# Side-chain swaps in a nanobody against an LprI-like protein

The nanobody covers a mostly helical surface, where arginine and lysine lie among acidic residues and small nonpolar patches. This surface belongs to a lysozyme inhibitor LprI-like N-terminal domain-containing protein from a Gemmatimonadota bacterium. All structures and outcomes here are computed, not measured.

Target sequence: MVRHVLVTLLLLPSGVTAQEAPSRACADAKTTVDMERCASRVLAEAKSNLSKYLHEARRVTTNRALLDSAQAAWERYRDLTCRAAGRQHVDILNCLSALTRRRVRELYDHYLTGTKTGVPPPNE

Starting nanobody: QVQLQESGGGLVQAGGSLRLSCVASGRTSGLGEMVWFRQAPGKERKFVAAIDGDDTYYAESVKGRFTISRDNAKNTVHLQMNSLKPEDTAVYYCHSVDEETGEEYWGKGTQVTVSS

A model of the two together, with the target as the first chain:
């Protein structure tokens, strides 16, 4: 499991952990239906986190309309990107989860960094 | 807290059509992607189709023959199955995960039988 992630870390963006959260969280799934169920749970969790961090970002932004428009555009980007990249439904779910976690990090970094809000950094 | 209930299964000749429905009831506001799986006799349960918002996904074996759609007013997801083949014979299950709680929900299944 970690072998392919270690090679990726050496050749690709620095700072990424040894394995992606979807693959680690679903390492024990053995059947195709269990892989689908686990991927669905991971995506549901990522969407829930996005909703929470988006809510907090909307509370602090000076321009909610711009944030909401950017978010809608990002959602379309995510959906198109993952449809184009994945051949199997589980691959699409993993792609959606990864991009959704990245967006949560972006919202945190752009709107919520600092001690003023008390919002914790997102988990990986 | 959420119940999923499938309907519309039955016996049909090869080449025929069926329309499955999955009705969600209870606290449905947190449900995410709605997914159809099927389980043929002696086989693992397998992905068929999913709908998430306006986005639809299909297993390769059903693309062009099956169409998933949602009626939000009735909390219902439909699976229109055309050009049915004997290999589509299975129990069809509806599935979703509540995004707020992480709870997954399954329907009881509906039998689809396609005769030669």
């Amino acid at each position: 499991m970690v072998r392919h992630v270690l090679v990726t870390l050496l050749l690709l963006p620095s700072g990424v952990t040894a394995q992606e959260a979807p693959s680690r969280a679903c390492a024990d799934a053995k059947t195709t239906v269990d892989m689908e169920r686990c991927a669905s749970r991971v995506l549901a969790e990522a969407k829930s986190n996005l909703s929470k961090y988006l809510h907090e970002a909307r509370r602090v932004t000076t321009n909610r309309a711009l944030l909401d428009s950017a978010q809608a555009a990002w959602e379309r980007y995510r959906d198109l990107t993952c449809r184009a990249a994945g051949r199997q439904h589980v691959d699409i779910l993993n792609c959606l989860s990864a991009l959704t976690r990245r967006r949560v990090r972006e919202l945190y970094d752009h709107y919520l960094t600092g001690t003023k809000t008390g919002v914790p950094p997102p988990n990986e | 807290q959420v119940q999923l209930q499938e309907s519309g299964g039955g016996l049909v000749q090869a080449g025929g059509s069926l329309r499955l429905s999955c009705v969600a009831s209870g606290r449905t506001s947190g449900l995410g992607e709605m997914v159809w799986f099927r389980q043929a006799p002696g086989k693992e349960r397998k992905f068929v189709a999913a709908i998430d918002g306006d986005d639809t996904y299909y297993a390769e074996s059903v693309k062009g023959r099956f169409t998933i759609s949602r009626d939000n007013a009735k909390n219902t997801v439909h699976l229109q199955m055309n050009s049915l083949k004997p290999e589509d014979t299975a129990v069809y299950y509806c599935h979703s995960v509540d995004e707020e709680t992480g709870e997954e929900y399954w329907g009881k299944g509906t039998q689809v039988t396609v005769s030669s």

Numbering runs sequentially along each chain and follows no antibody scheme. Swaps are always in the binder. Each variant is built from and compared with the working design, the best so far.

## E33V/E104R

What happens with valine at CDR1 position 33 and arginine at CDR3 position 104?

Prediction: E33V/E104R is expected to be a much weaker binder. Beforehand, E33 hydrogen-bonds to target H89 and E104 forms a salt bridge with target R37. The variant cannot be placed reliably. Valine cannot make that hydrogen bond and arginine would face a like charge, so either swap could be responsible.

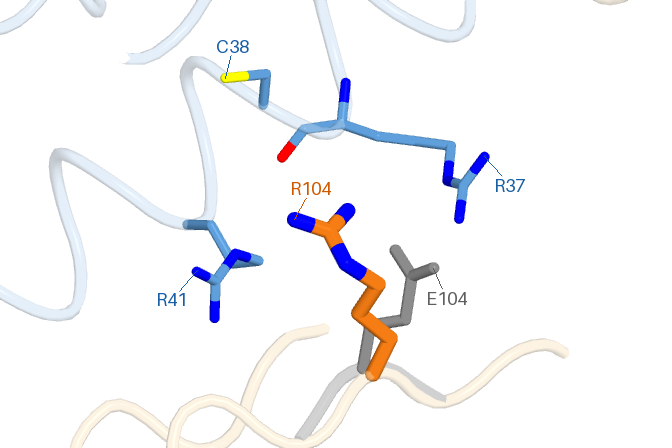
E104R overlaid on the earlier pose, with the old side chain gray, the new one orange and target R37, C38 and R41 blue. Each close-up shows one of several predicted models, with close polar atoms joined by dashes; a bond that most other predictions lack is treated as absent in the text.

## V97S

How does serine do in place of this CDR3 valine?

Prediction: V97S comes out far behind. V97 rests against target S40 and A44, while the serine variant has no dependable pose. A smaller, polar side chain probably gives up useful nonpolar packing.

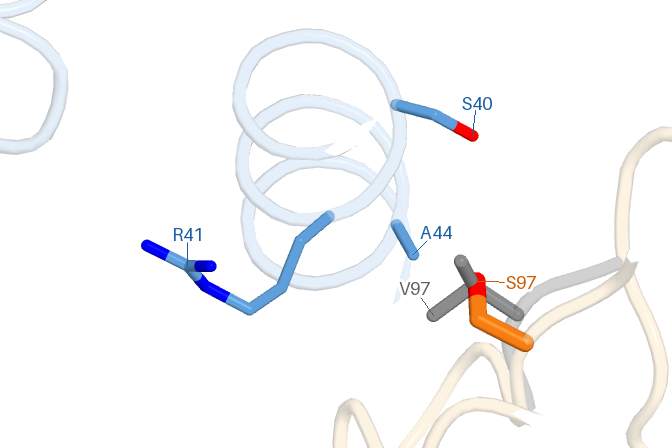
V97S beside target S40, R41 and A44.

## G102I

What if a CDR3 glycine becomes isoleucine?

Prediction: G102I is predicted to bind better, and it joins the working design. Glycine only grazes target R41, whereas isoleucine lies against R41, A44 and E45. It plausibly covers the alanine and the hydrocarbon stems of the charged residues.

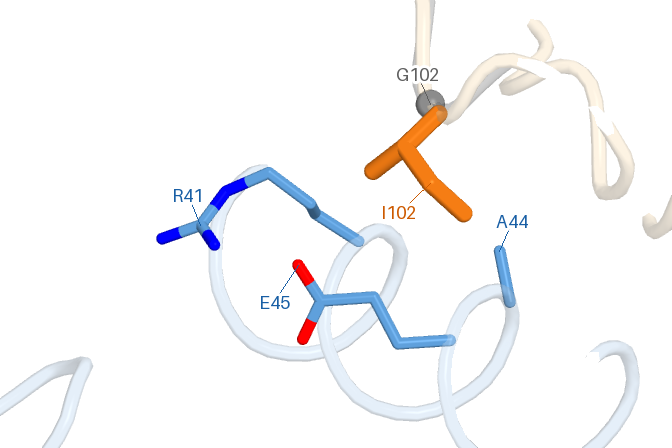
G102I with target R41, A44 and E45.

## E33Y/D52Y

What do tyrosines do at position 33 and CDR2 position 52?

Prediction: E33Y/D52Y is predicted to be strongly deleterious. E33's hydrogen bond to target H89 and D52's salt bridge with target K47 give way to an uncertain binding arrangement. Lost charge or added bulk at either site may be the cause.

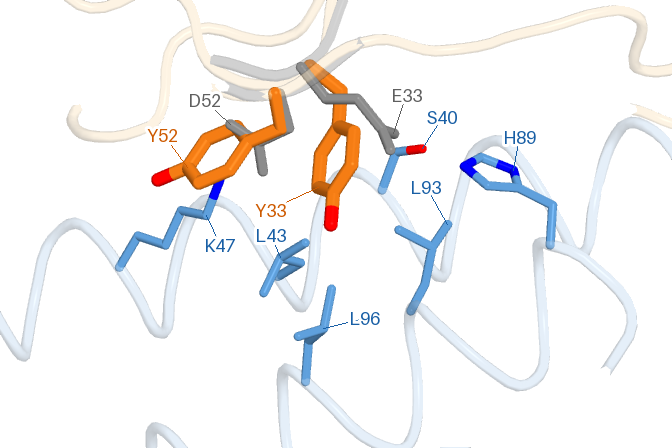
E33Y/D52Y overlaid on the earlier pose, near target L43, K47, H89 and L93.

## E99R

How does reversing the charge at CDR3 position 99 play out?

Prediction: E99R is predicted to bind far worse. E99 lies against target A44 and K47, pairing with the lysine's charge. No trustworthy pose emerges for arginine, which would presumably repel K47.

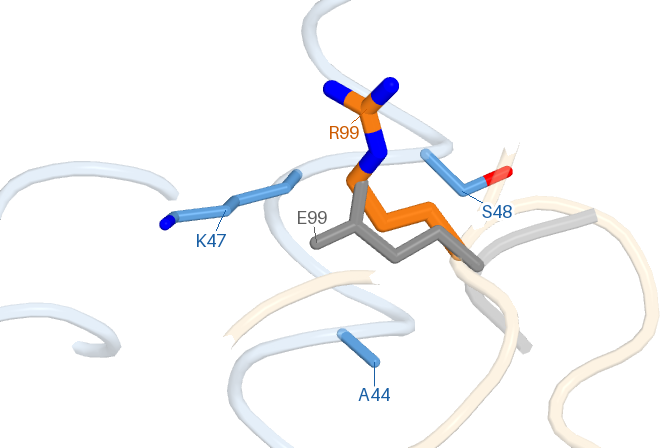
E99R beside target A44, K47 and S48.

## V97F/E104Y

What follows from aromatic rings at positions 97 and 104?

Prediction: V97F/E104Y falls far behind the working design. There, V97 touches target S40, R41 and A44, and E104 pairs with target R37. The variant's placement is unresolved, and possible crowding at 97 cannot be separated from the lost charge at 104.

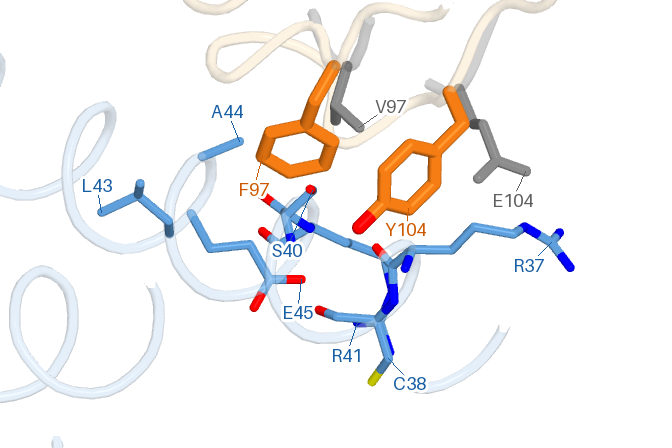
V97F/E104Y overlaid on the earlier pose, near target R37, S40, R41 and A44.

## E104W

What if position 104 alone changes, to tryptophan?

Prediction: A much weaker binder is expected from E104W. Its contacts cannot be assigned with confidence, but tryptophan cannot keep the salt bridge with target R37, which suggests that the charge matters.

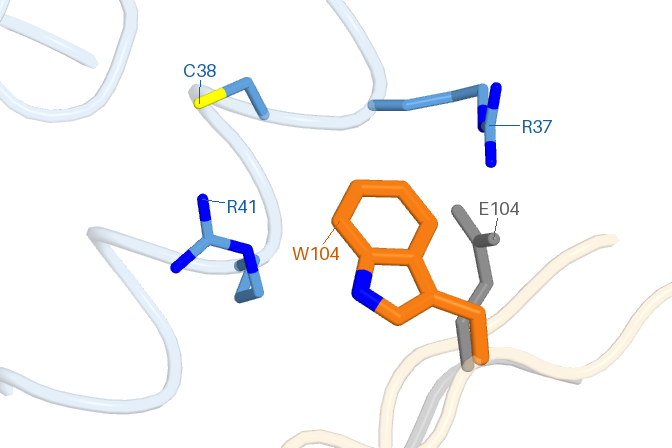
E104W overlaid on the earlier pose, near target R37, C38 and R41.

## I102N

How does asparagine compare with isoleucine at position 102?

Prediction: I102N is predicted to bind worse, so isoleucine stays. Asparagine keeps contact with target R41 but loses A44 and E45, consistent with a preference for nonpolar coverage. Elsewhere, binder T56 gains a backbone hydrogen bond to target R83 and binder E104 settles against target R37, without making up the difference.

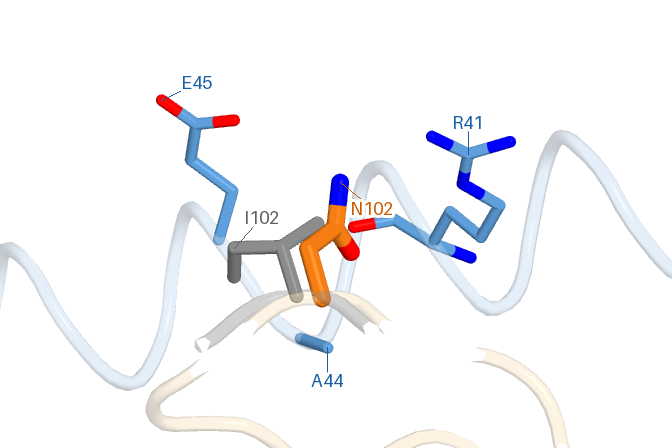
I102N with target R41, A44 and E45.

## D52F

What does phenylalanine do at position 52?

Prediction: D52F comes out far behind. Aspartate forms a salt bridge with target K47, which the ring scarcely reaches. Trading a charge pair for so little packing probably explains the drop.

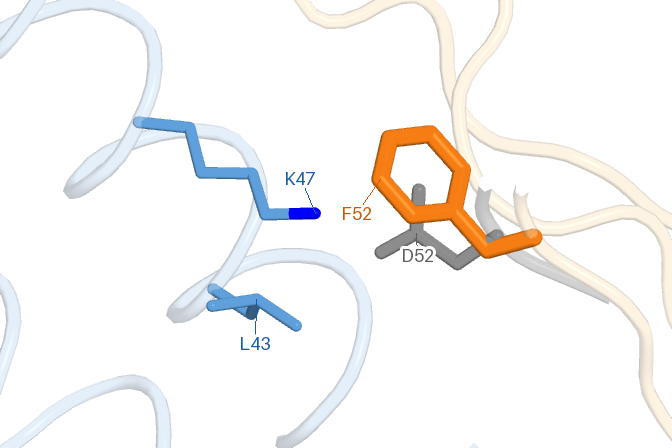
D52F beside target L43 and K47.

## H95Y

What if tyrosine replaces the histidine at the base of CDR3?

Prediction: H95Y is predicted to be beneficial and is carried forward with G102I. Histidine only brushes target R37 and S40, while tyrosine rests against R37. The longer aromatic side chain may fit the arginine better, although binder Y57 loses a contact with target R83.

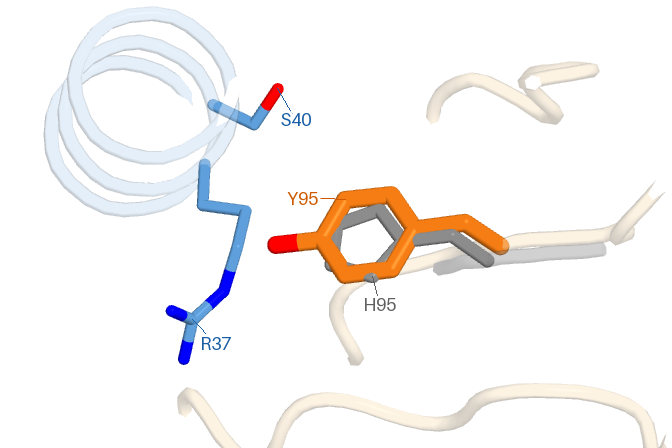
H95Y with target R37 and S40.

## D55E/V97S

How does a longer acid at CDR2 position 55 combine with serine at 97?

Prediction: D55E/V97S is predicted to bind much worse. D55 pairs with target R83 while touching the like-charged D79, and V97 meets target S40, R41 and A44. The variant yields no reliable pose. V97S already did badly alone, so little can be concluded about D55E.

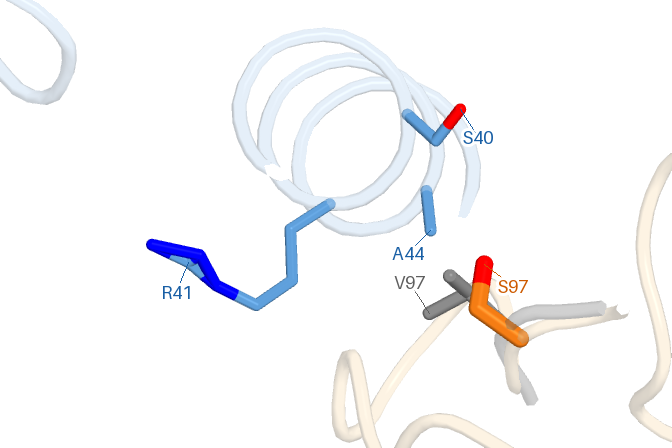
V97S from this variant, overlaid on the earlier pose near target S40, R41 and A44.

## E104Q

What happens when the acid at 104 becomes its amide?

Prediction: E104Q is expected to be a far weaker binder. The salt bridge with target R37 becomes a hydrogen bond, and binder D55 loses its packing against target D79. Since glutamine nearly matches glutamate in shape, the charge itself appears important.

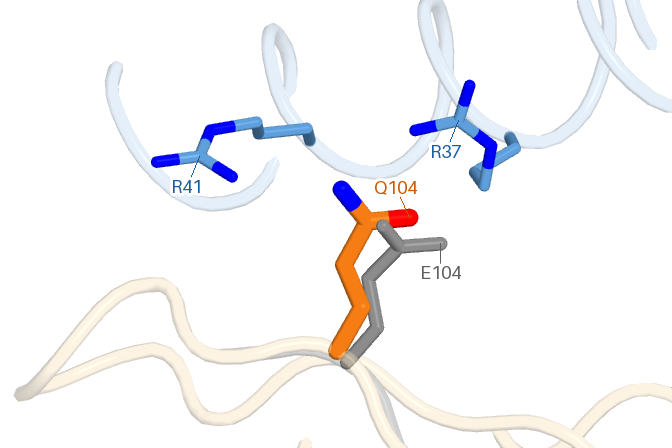
E104Q beside target R37 and R41.

## Y57S

What comes of trimming this CDR2 tyrosine to serine?

Prediction: Y57S is predicted to be highly deleterious. Tyrosine lies against target H89 and I92, and without it the nanobody's position is uncertain. Serine is probably too small and polar to cover that patch.

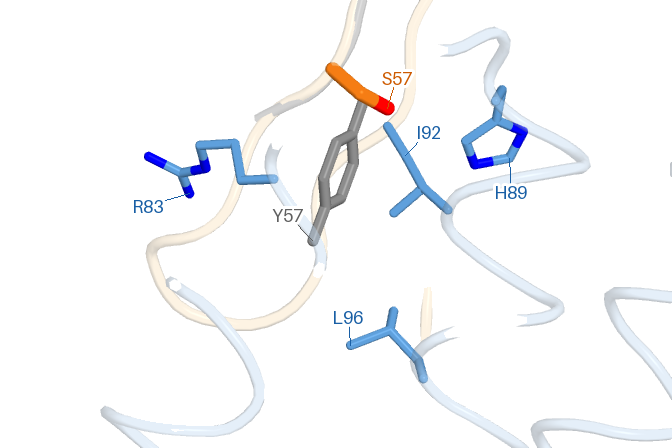
Y57S overlaid on the earlier pose, near target R83, H89, I92 and L96.

## V97Y

How does tyrosine fare at position 97?

Prediction: V97Y lands far behind the working design. Valine fits against target S40, R41 and A44, but no credible pose is found with tyrosine. The space beside this helix may be too tight for a ring.

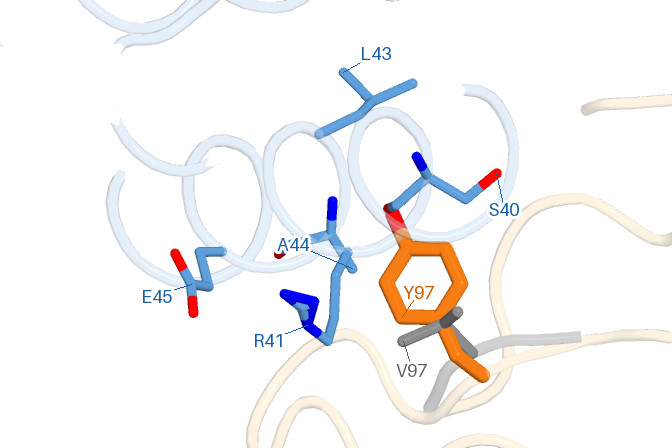
V97Y overlaid on the earlier pose, near target S40, R41 and A44.

## D52Q/D55N

What if these CDR2 acids become neutral amides?

Prediction: Much worse binding is predicted for D52Q/D55N. The new contacts are uncertain, but amides cannot keep the salt bridges from D52 to target K47 and from D55 to target R83. Either loss could contribute.

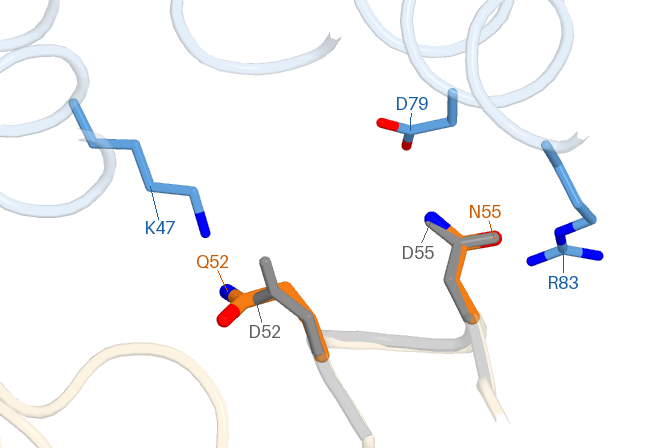
D52Q/D55N overlaid on the earlier pose, near target K47, D79 and R83.

## D52E/Y57L

How do glutamate at 52 and leucine at 57 do together?

Prediction: D52E/Y57L comes out ahead, and both swaps are kept. E52 preserves the salt bridge with target K47, and L57 still covers target H89 and I92. Binder E33 and V35 gain packing against H89, while binder A50 loses it and binder D55 no longer presses on target D79. Retaining the charge and nonpolar contact in new shapes may improve the fit, but neither swap can be credited alone.

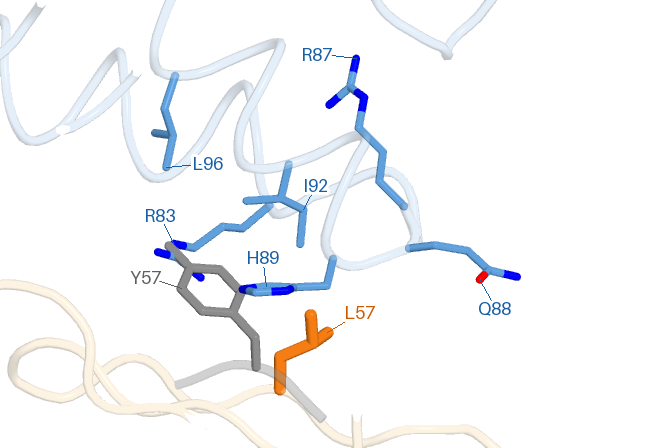
Y57L from this variant, with target R83, H89, I92 and L96.

## G102I/H95Y/D52E/Y57L

The best design overall carries these four swaps. It is expected to be a much stronger binder than the starting nanobody, and its interface is modelled with confidence.

Final nanobody: QVQLQESGGGLVQAGGSLRLSCVASGRTSGLGEMVWFRQAPGKERKFVAAIEGDDTLYAESVKGRFTISRDNAKNTVHLQMNSLKPEDTAVYYCYSVDEETIEEYWGKGTQVTVSS

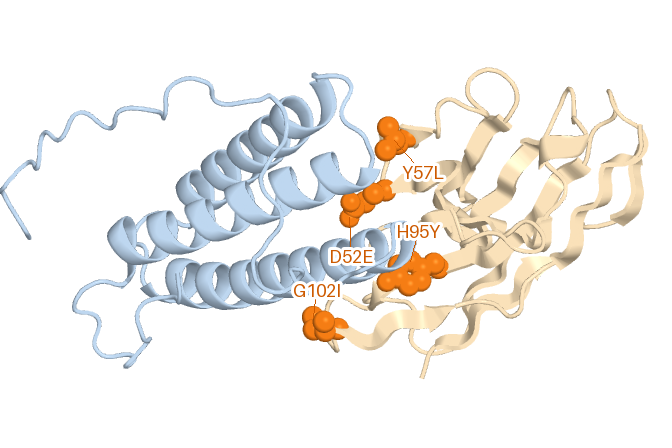
The final complex, with the target pale blue, the binder pale orange and the swapped side chains as orange spheres.

## What does this target want from a binder?

The predictions favor acids facing the target's basic residues: E104 at R37, E99 at K47, and aspartate or glutamate at position 52, also at K47. Binder D55 pairs with target R83 and binder E33 hydrogen-bonds to target H89, though neither is changed alone.

They also favor nonpolar or aromatic side chains of suitable size: valine at 97 and isoleucine at 102 around target A44, tyrosine at 95 against R37, and leucine or tyrosine at 57 over H89 and I92. Binder framework residues F37, R45, F47 and W106 add contacts whose importance is untested.

The predictions argue against removing the negative charge at 52 or 104, reversing it at 99, putting small polar residues at 57, 97 or 102, and placing a ring at 97.